# Side-chain swaps in a minibinder against an HPt domain-containing protein

The target is an HPt domain-containing protein from the Terrabacteria group.

Target sequence: MGKYFDYKVAMSYLGGLDSLFRKVAGSFLEEYTDFDLKVKKALVEEEASAKDYMNSKLYALLHTLKGITLNLGFKQLYDELLPILASLKSGNYEKEKIASVLNTFDASFKELKEFIF

Starting minibinder sequence: MTIRDFTYEELQARLEHLMDKEGVDPEWREIYRDILRRVVVEGVSPDAFPDSGLSKETVELLLEHIAEEEVPQ

This is the structural model for those sequences.
């Protein structure tokens, strides 16, 4: 059990269905390889043309990520995403916290990859 | 194959076999049964299950996984 990925947490949210977990994890590892780039691009673009959170690609990216964190046992990433999403709803771009979330994302991705492979 | 290729009864049998094989606890068996019924019979979108704690992607992969589960003859 690593600091960023917790298999027991994932199983508690998936009812112990390991085969589903492995299918979800494989899909995540394949689809999220460029997530950092997508977030950084969205942040730059939205600083230049302030958007309401409902039309924000940055908000959509982070909100979608939050939705899968507990299914994958990313408890710290989940906890860090909650206040950032709330701040974005209020129009507040907390760039240092977003950078920290990306570091937590990278660590979570690495630990999951090491667990699967 | 996709869930479209099977009747609801066939998908139920596949889900039950999967859950039995992996020892899924009773509470989660009811959650998975409910998801299958609501999507297949009632036409509910996979993004309508936030209360279960399952992402849209997880629900979609669950349904795909059920369709891929082979039931012994």
């Amino acid at each position: 059990m690593g600091k960023y990925f917790d298999y027991k947490v994932a199983m508690s949210y998936l009812g112990g269905l390991d085969s589903l977990f492995r299918k979800v994890a494989g899909s995540f590892l394949e689809e999220y390889t460029d997530f950092d780039l997508k977030v950084k691009k969205a942040l730059v673009e939205e600083e230049a043309s302030a958007k309401d959170y409902m039309n924000s690609k940055l908000y959509a990216l982070l909100h979608t990520l939050k939705g899968i964190t507990l299914n994958l046992g990313f408890k710290q990433l989940y906890d860090e995403l909650l206040p950032i999403l709330a701040s974005l709803k209020s129009g507040n771009y907390e760039k240092e916290k977003i950078a920290s979330v990306l570091n937590t994302f990278d660590a979570s991705f690495k630990e999951l990859k090491e667990f699967i492979f | 194959m996709t869930i479209r290729d099977f009747t609801y009864e066939e998908l139920q049998a596949r889900l039950e076999h999967l859950m039995d094989k992996e020892g899924v606890d009773p509470e989660w068996r009811e959650i998975y049964r409910d998801i299958l019924r609501r999507v297949v019979v009632e036409g509910v979108s996979p993004d309508a299950f936030p209360d279960s704690g399952l992402s849209k992607e997880t629900v979609e992969l669950l349904l795909e996984h059920i369709a891929e589960e082979e039931v012994p003859q």

All structures and binding outcomes described here are computed predictions, with no laboratory measurement behind them.

## Step 1. Positions 61 and 68

Each step alters the template, the best binder so far, which at first is the starting design. Swapping Leu61 to Tyr and Glu68 to Gly, both in helix 3, is predicted to be very harmful.

Leu61 rests against the target's Lys23 and Val24. Tyrosine keeps Val24, reaches Ser27 and hydrogen bonds to Glu31 on the target, but leaves Lys23. Glycine also removes a salt bridge to that lysine, and the new contacts apparently cannot compensate.

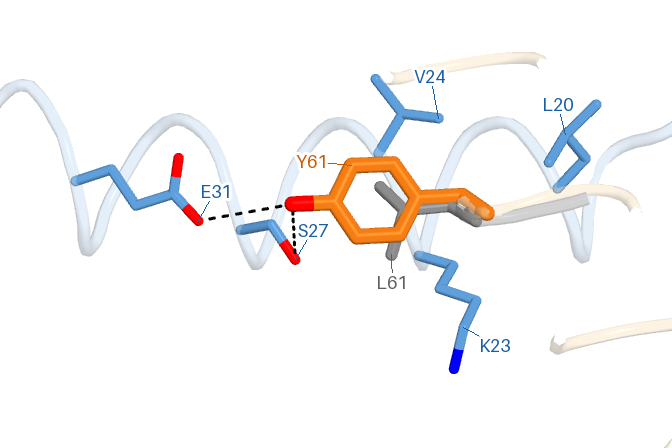
Leu61 to Tyr, with the old side chain gray, the new one orange, and target Lys23, Val24, Ser27 and Glu31 blue. Throughout, dashed lines are the polar contacts of just the one model drawn; the description keeps to bonds found in a majority of the models.

## Step 2. Positions 54, 64 and 68

With Leu54 to Val, Glu64 to Arg and Glu68 to Asp, the design is predicted to bind worse.

Loop position 54 only grazes the target with either side chain. In helix 3, Asp68 preserves its salt bridge to target Lys23, while Arg64 loses contact. Replacing an acid with a positive residue near that lysine is a plausible cost.

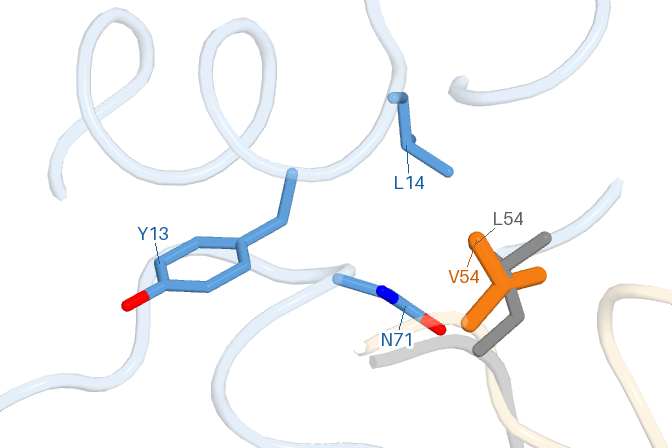
Leu54 to Val beside target Tyr13, Leu14 and Asn71.

## Step 3. Positions 58 and 61

Combining Thr58 to Leu with Leu61 to Tyr greatly reduces predicted binding.

In helix 3 of the template, Thr58 touches target Val24 and hydrogen bonds to target Asn71. Leucine is larger and lacks a hydroxyl, so it may suit this partly polar spot poorly. The variant cannot be placed reliably on the target, leaving its contacts unknown.

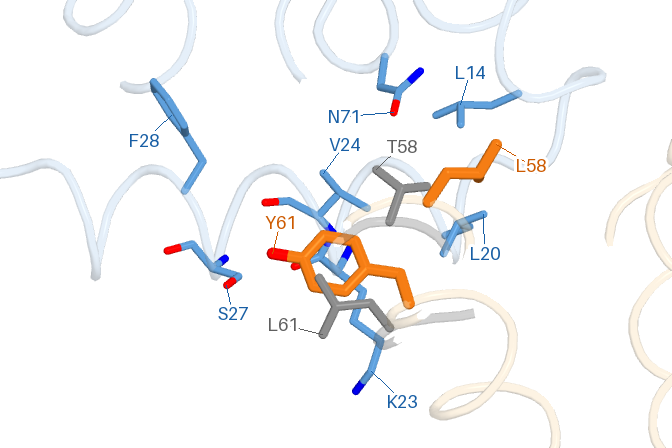
Thr58 to Leu and Leu61 to Tyr, overlaid on the template's pose near target Lys23, Val24 and Asn71.

## Step 4. Positions 32, 58 and 64

The variant with Tyr32 to Arg, Thr58 to Ile and Glu64 to Met is expected to be a much weaker binder.

Tyr32, in helix 2, lies against target Leu17 and Leu20 and hydrogen bonds to the backbone of target Leu14. Arginine would bring charge to these leucines, while the other swaps remove a hydroxyl and a salt-bridging acid. No dependable complex emerges to show which matters.

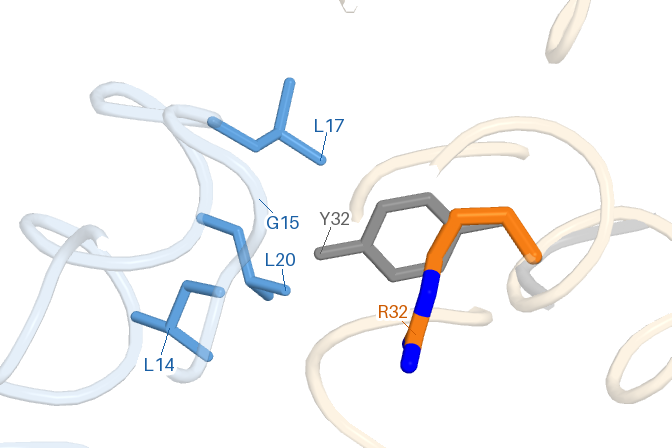
Tyr32 to Arg, overlaid on the template's pose near target Leu14, Leu17 and Leu20.

## Step 5. Positions 57 and 65

Glu57 to Met and His65 to Asn, both in helix 3, give a design that outperforms the template in silico.

Glu57 only skims target Ile68, whereas methionine settles against it, a natural pairing of nonpolar side chains. Asn65 retains histidine's hydrogen bond to target Ser19 and its contact with target Lys23. The binder's Thr58 also gains contact with target Leu20. Better hydrophobic packing may explain the gain, and both swaps enter the template.

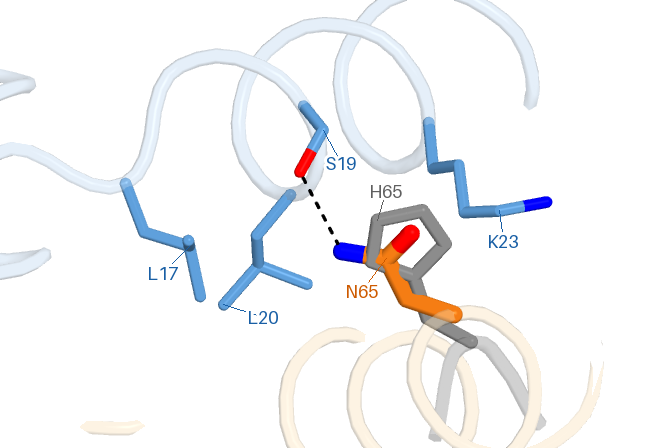
His65 to Asn beside target Ser19 and Lys23.

## Step 6. Positions 50 and 64

After Pro50 to Gly and Glu64 to Gln, predicted binding is essentially unchanged.

Loop position 50 stays off the interface. Gln64 gives up the salt bridge to target Lys23, while binder Ser55 gains a hydrogen bond to target Asn71 and binder Met57 reaches target Ser27. The bridge seems dispensable, or its loss is offset. The template stays as it is.

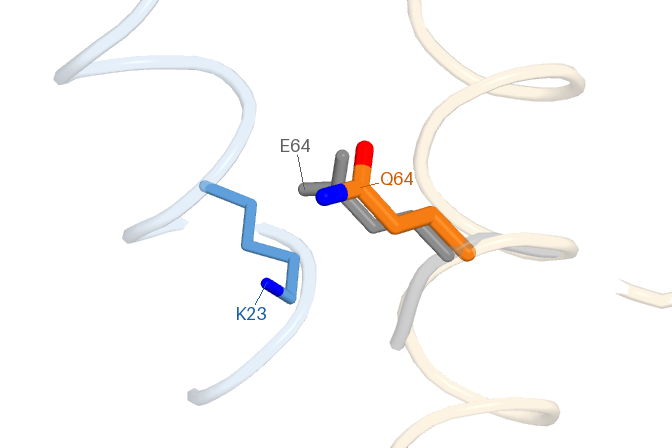
Glu64 to Gln beside target Lys23.

## Step 7. Positions 25, 28 and 69

Together, Asp25 to Thr, Trp28 to Ala and Glu69 to Tyr are predicted to be helpful.

Loop residue Asp25 hardly meets target Gly15, but threonine lies against it and forms a backbone-to-backbone hydrogen bond. In helix 2, Ala28 keeps the Gly15 contact and sheds tryptophan's contacts with target Tyr13 and Leu14. Position 69 has no lasting contact either way. Less bulk may let the two backbones approach each other, and all three swaps are carried forward.

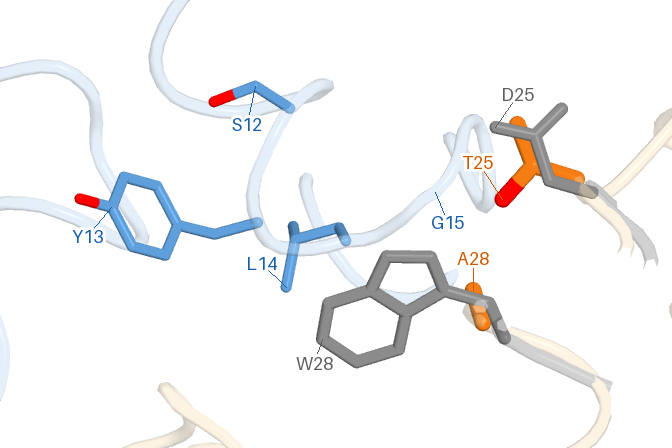
Trp28 to Ala and Asp25 to Thr beside target Tyr13, Leu14 and Gly15.

## Step 8. Positions 1 and 28

Swapping Met1 to Gln and Ala28 to His is predicted to be harmless, though no gain.

Position 1 remains out of contact. His28 adds packing against target Tyr13 and Leu14 and a hydrogen bond to the Tyr13 backbone, so extra contacts need not improve a design. Neither swap is kept.

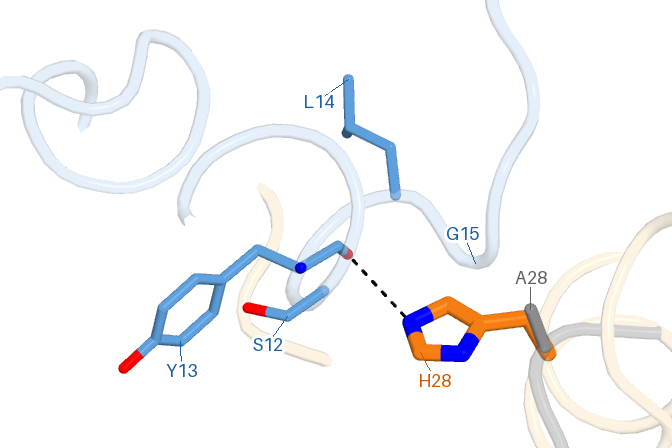
Ala28 to His beside target Tyr13, Leu14 and Gly15.

## Step 9. Positions 61 and 65

With Leu61 to Val and Asn65 to Arg, the design is predicted to bind about as well as the template, which is retained.

Valine, still aliphatic, holds target Lys23 and Val24 and adds Leu20. Arginine keeps the hydrogen bond to target Ser19. Elsewhere, gains and losses may cancel: binder Met57 reaches target Phe28, while binder Glu64 loses its salt bridge.

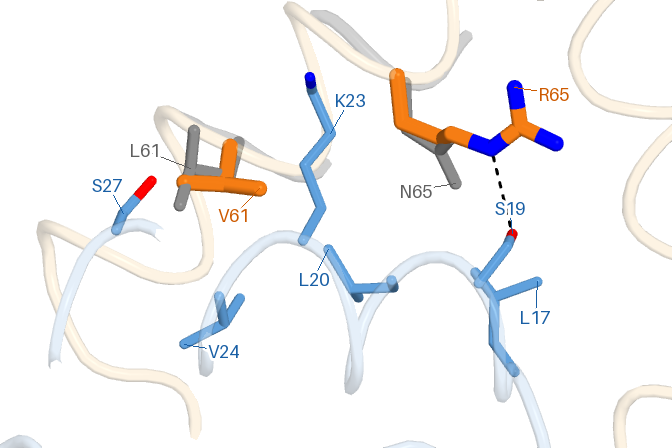
Leu61 to Val and Asn65 to Arg beside target Ser19, Leu20, Lys23 and Val24.

## Step 10. Positions 13, 47 and 52

A variant carrying Ala13 to Val in helix 1, with Asp47 to Ser and Ser52 to Tyr at loop positions, underperforms badly in silico.

None of the original residues steadily touches the target, and the variant has no reliable placement. Contacts do not explain this result, although an effect on the binder's own shape is possible.

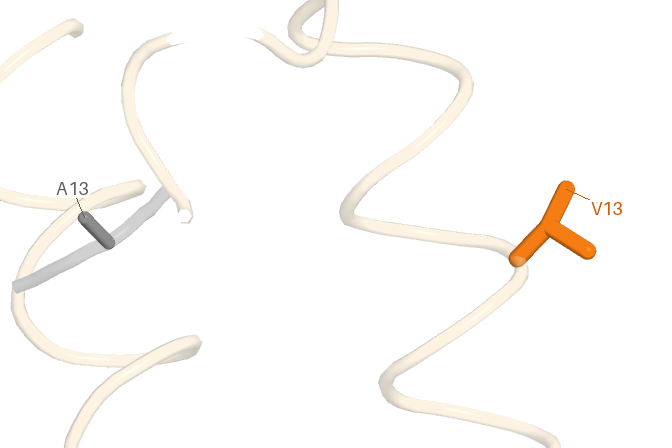
Ala13 to Val, overlaid on the template's pose, with no target residue near enough to draw.

## Step 11. Positions 54 and 61

Leu54 to Phe and Leu61 to Phe sharply reduce predicted binding.

Phe54 now leans on target Leu14, and Phe61 adds target Ser27 to leucine's contacts. Meanwhile, binder Met57 shifts from target Ile68 to target Val24. The rings may disturb how the binder sits, though neither is tested alone.

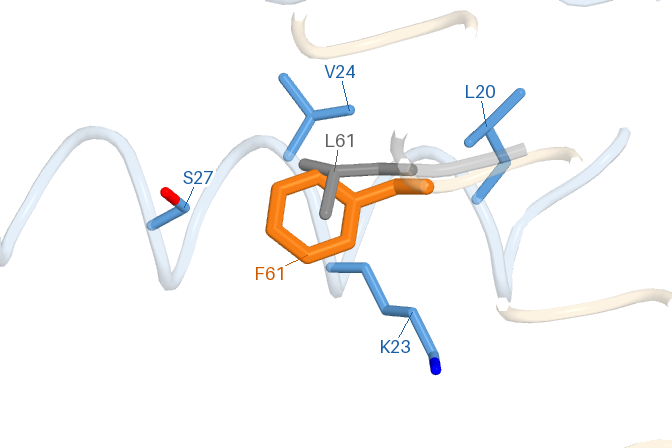
Leu61 to Phe beside target Lys23, Val24 and Ser27.

## Step 12. Positions 18, 32 and 53

Making Leu18 to Gln, Tyr32 to Gln and Gly53 to Asp together is predicted to be very harmful.

Leu18, in helix 1, and Tyr32 both cover target Leu17, a job probably ill suited to polar glutamines. Loop residue Gly53 hydrogen bonds through its backbone to target Asn71, and a side chain might restrict that geometry. The variant's own binding mode is unresolved.

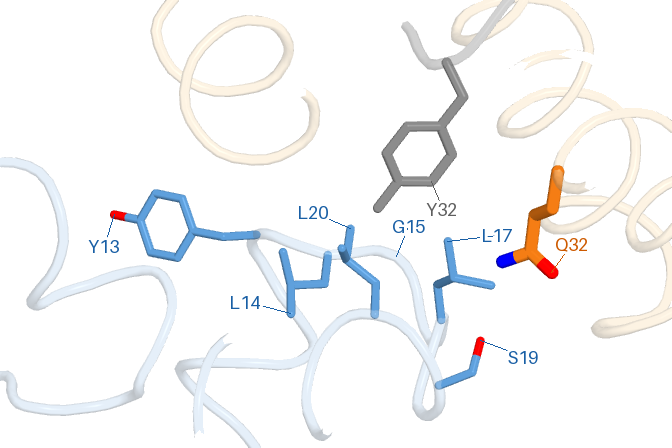
Tyr32 to Gln, overlaid on the template's pose near target Leu14, Leu17 and Leu20.

## Step 13. Positions 25, 54 and 62

With Thr25 to Gln, Leu54 to Asn and Leu62 to Trp, a much weaker binder is expected.

In the template, Thr25 meets target Gly15, Leu54 lies at the edge of contact, and Leu62 in helix 3 touches target Leu20. Tryptophan might crowd that leucine, or asparagine might unsettle the binder's loop, but the modelled complex is too uncertain to tell.

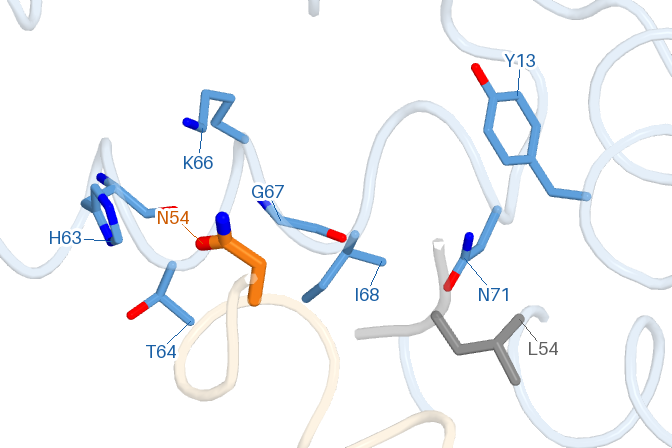
Leu54 to Asn, overlaid on the template's pose near target Tyr13, Ile68 and Asn71.

## Step 14. Positions 47 and 65

Asp47 to Ser and Asn65 to Arg leave predicted binding about the same, and neither is adopted.

Position 47 remains out of contact, and arginine reproduces asparagine's contacts with target Ser19 and Lys23. Since Ser47 is tolerated here, the loss in step 10 more likely involves the binder's Val13 or Tyr52.

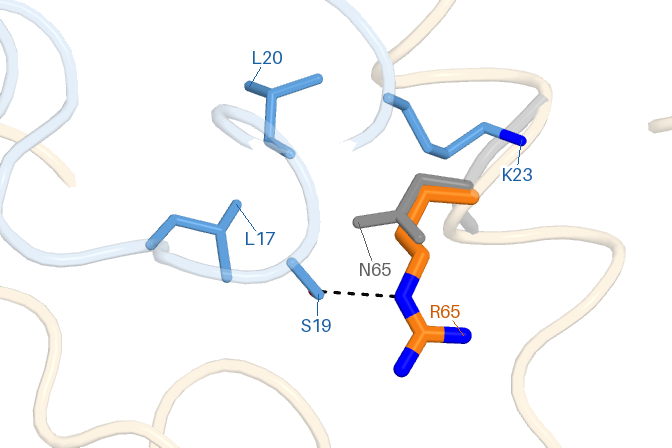
Asn65 to Arg beside target Ser19 and Lys23.

## Step 15. Positions 18, 22 and 64

The design with Leu18 to Phe, Glu22 to Pro and Glu64 to Asp is predicted to bind far worse.

Glu22, in helix 1, hydrogen bonds to the backbone of target Asp18 and Ser19 and to the serine's side chain. A carboxylate suits this start of a target helix, where backbone amides are typically exposed. Proline cannot replace it and may distort helix 1. Without a trustworthy pose, the share of each swap is unknown.

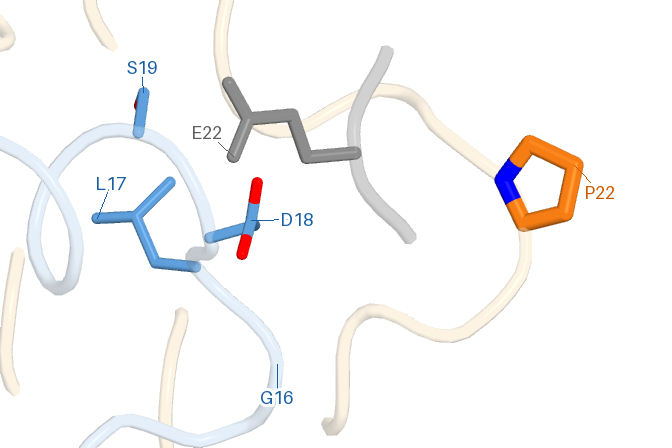
Glu22 to Pro, overlaid on the template's pose near target Leu17, Asp18 and Ser19.

## Step 16. Positions 18, 22 and 57

Leu18 to Thr, Glu22 to Asp and Met57 to Ser are jointly predicted to be very harmful.

Each swap shortens a side chain that touches the target. Threonine and serine offer less nonpolar surface to target Leu17 and Ile68, and aspartate may fall short of target Ser19 despite keeping the charge. These remain inferences, since no convincing complex is found.

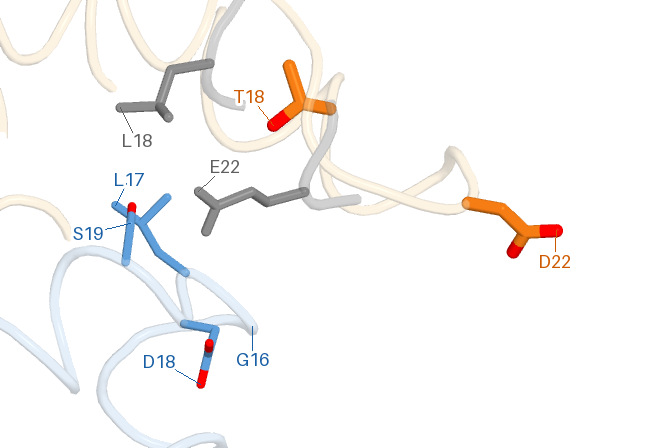
Glu22 to Asp and Leu18 to Thr, overlaid on the template's pose near target Leu17, Asp18 and Ser19.

## Step 17. Positions 65 and 69

Asn65 to His and Tyr69 to Glu restore two starting residues, and predicted binding is practically unchanged.

Histidine keeps the hydrogen bond to target Ser19, and position 69 still has no steady partner. This suggests that the earlier gains owe more to Met57 and to the swaps at positions 25 and 28. The template stands.

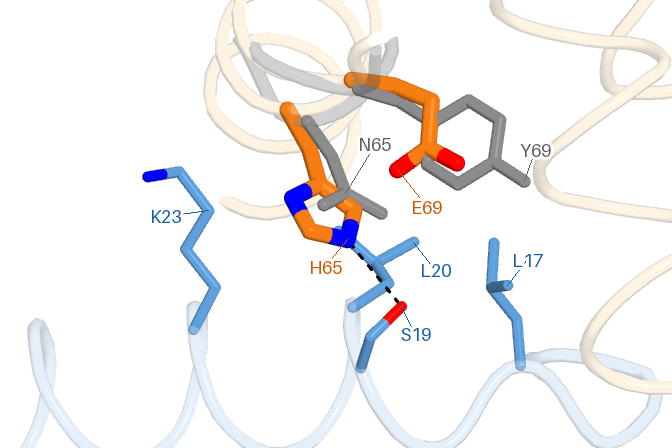
Asn65 to His and Tyr69 to Glu, shown with target Ser19 and Lys23.

## Step 18. Positions 25, 61 and 62

With Thr25 to Ser, Leu61 to Lys and Leu62 to Glu, the design underperforms severely in silico.

Between them, the two leucines cover target Leu20 and Val24, where burying charged groups would probably be costly. Serine also trims the side chain beside target Gly15. The variant's placement is too doubtful to assign new contacts.

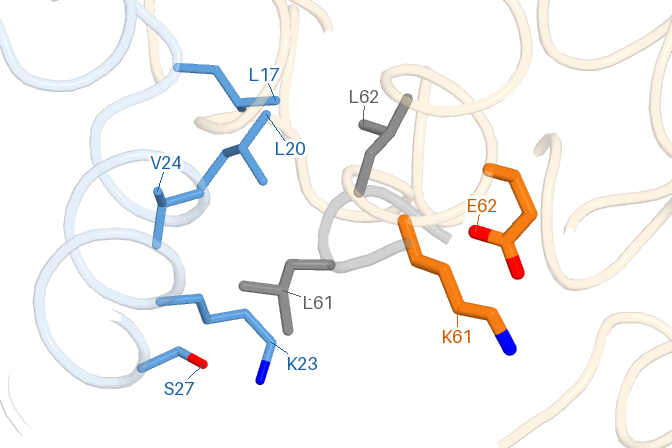
Leu61 to Lys and Leu62 to Glu, overlaid on the template's pose near target Leu20, Lys23 and Val24.

## Step 19. Positions 28 and 65

Ala28 to Trp and Asn65 to His give a design expected to be a weaker binder.

Tryptophan regains target Tyr13 and Leu14, but binder Thr25 stops packing against target Gly15, and binder Met57 moves from target Ile68 to Ser27 and Phe28. His65 keeps asparagine's contacts and is tolerated in step 17, so the large indole is the likelier cause.

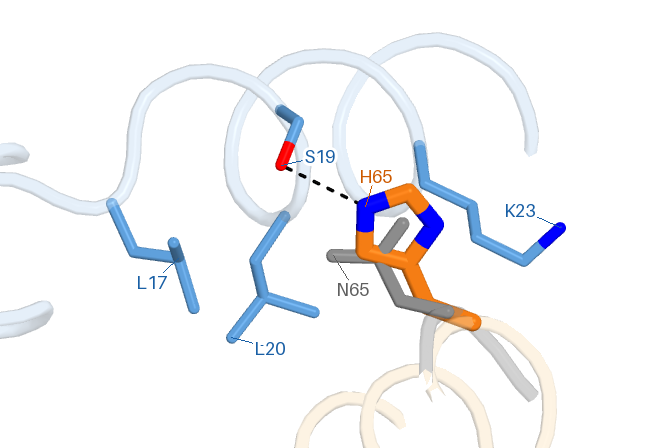
Asn65 to His beside target Ser19 and Lys23.

## What this target wants from a binder

The best design is the template from step 7, carrying Asp25 to Thr, Trp28 to Ala, Glu57 to Met, His65 to Asn and Glu69 to Tyr. It is predicted to bind far better than the start, with a confidently modelled interface.

Final sequence: MTIRDFTYEELQARLEHLMDKEGVTPEAREIYRDILRRVVVEGVSPDAFPDSGLSKMTVELLLENIAEYEVPQ

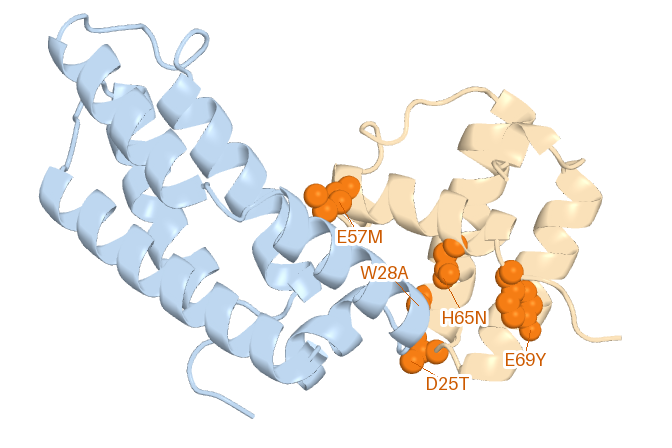
The whole final complex, with the target pale blue, the binder pale orange, and side chains that differ from the start as orange spheres.

The predictions favor hydrophobic cover for the target's Leu17, Leu20 and Val24, supplied by the binder's Leu18, Val24, Tyr32, Leu61 and Leu62, along with Met57 against target Ile68. Around this core, they favor keeping binder Glu22 at target Asp18 and Ser19, binder Thr25 at target Gly15, and binder Thr58 and the backbone of Gly53 and Ser55 at target Asn71.

Other binder positions appear more forgiving. Glu64 and Glu68 pair with target Lys23, though glutamine is tolerated at 64. Position 65 reaches target Ser19 as asparagine, histidine or arginine, and position 28 accepts alanine or histidine.

The predictions disfavor aromatic rings at 61, charges at 61 and 62, tryptophan at 28, larger nonpolar residues at 58, and replacement of Leu18, Glu22, Tyr32 or Leu54. Because every step combines swaps, these preferences are inferred, but together they point to well-fitted nonpolar side chains with the surrounding hydrogen bonds left intact.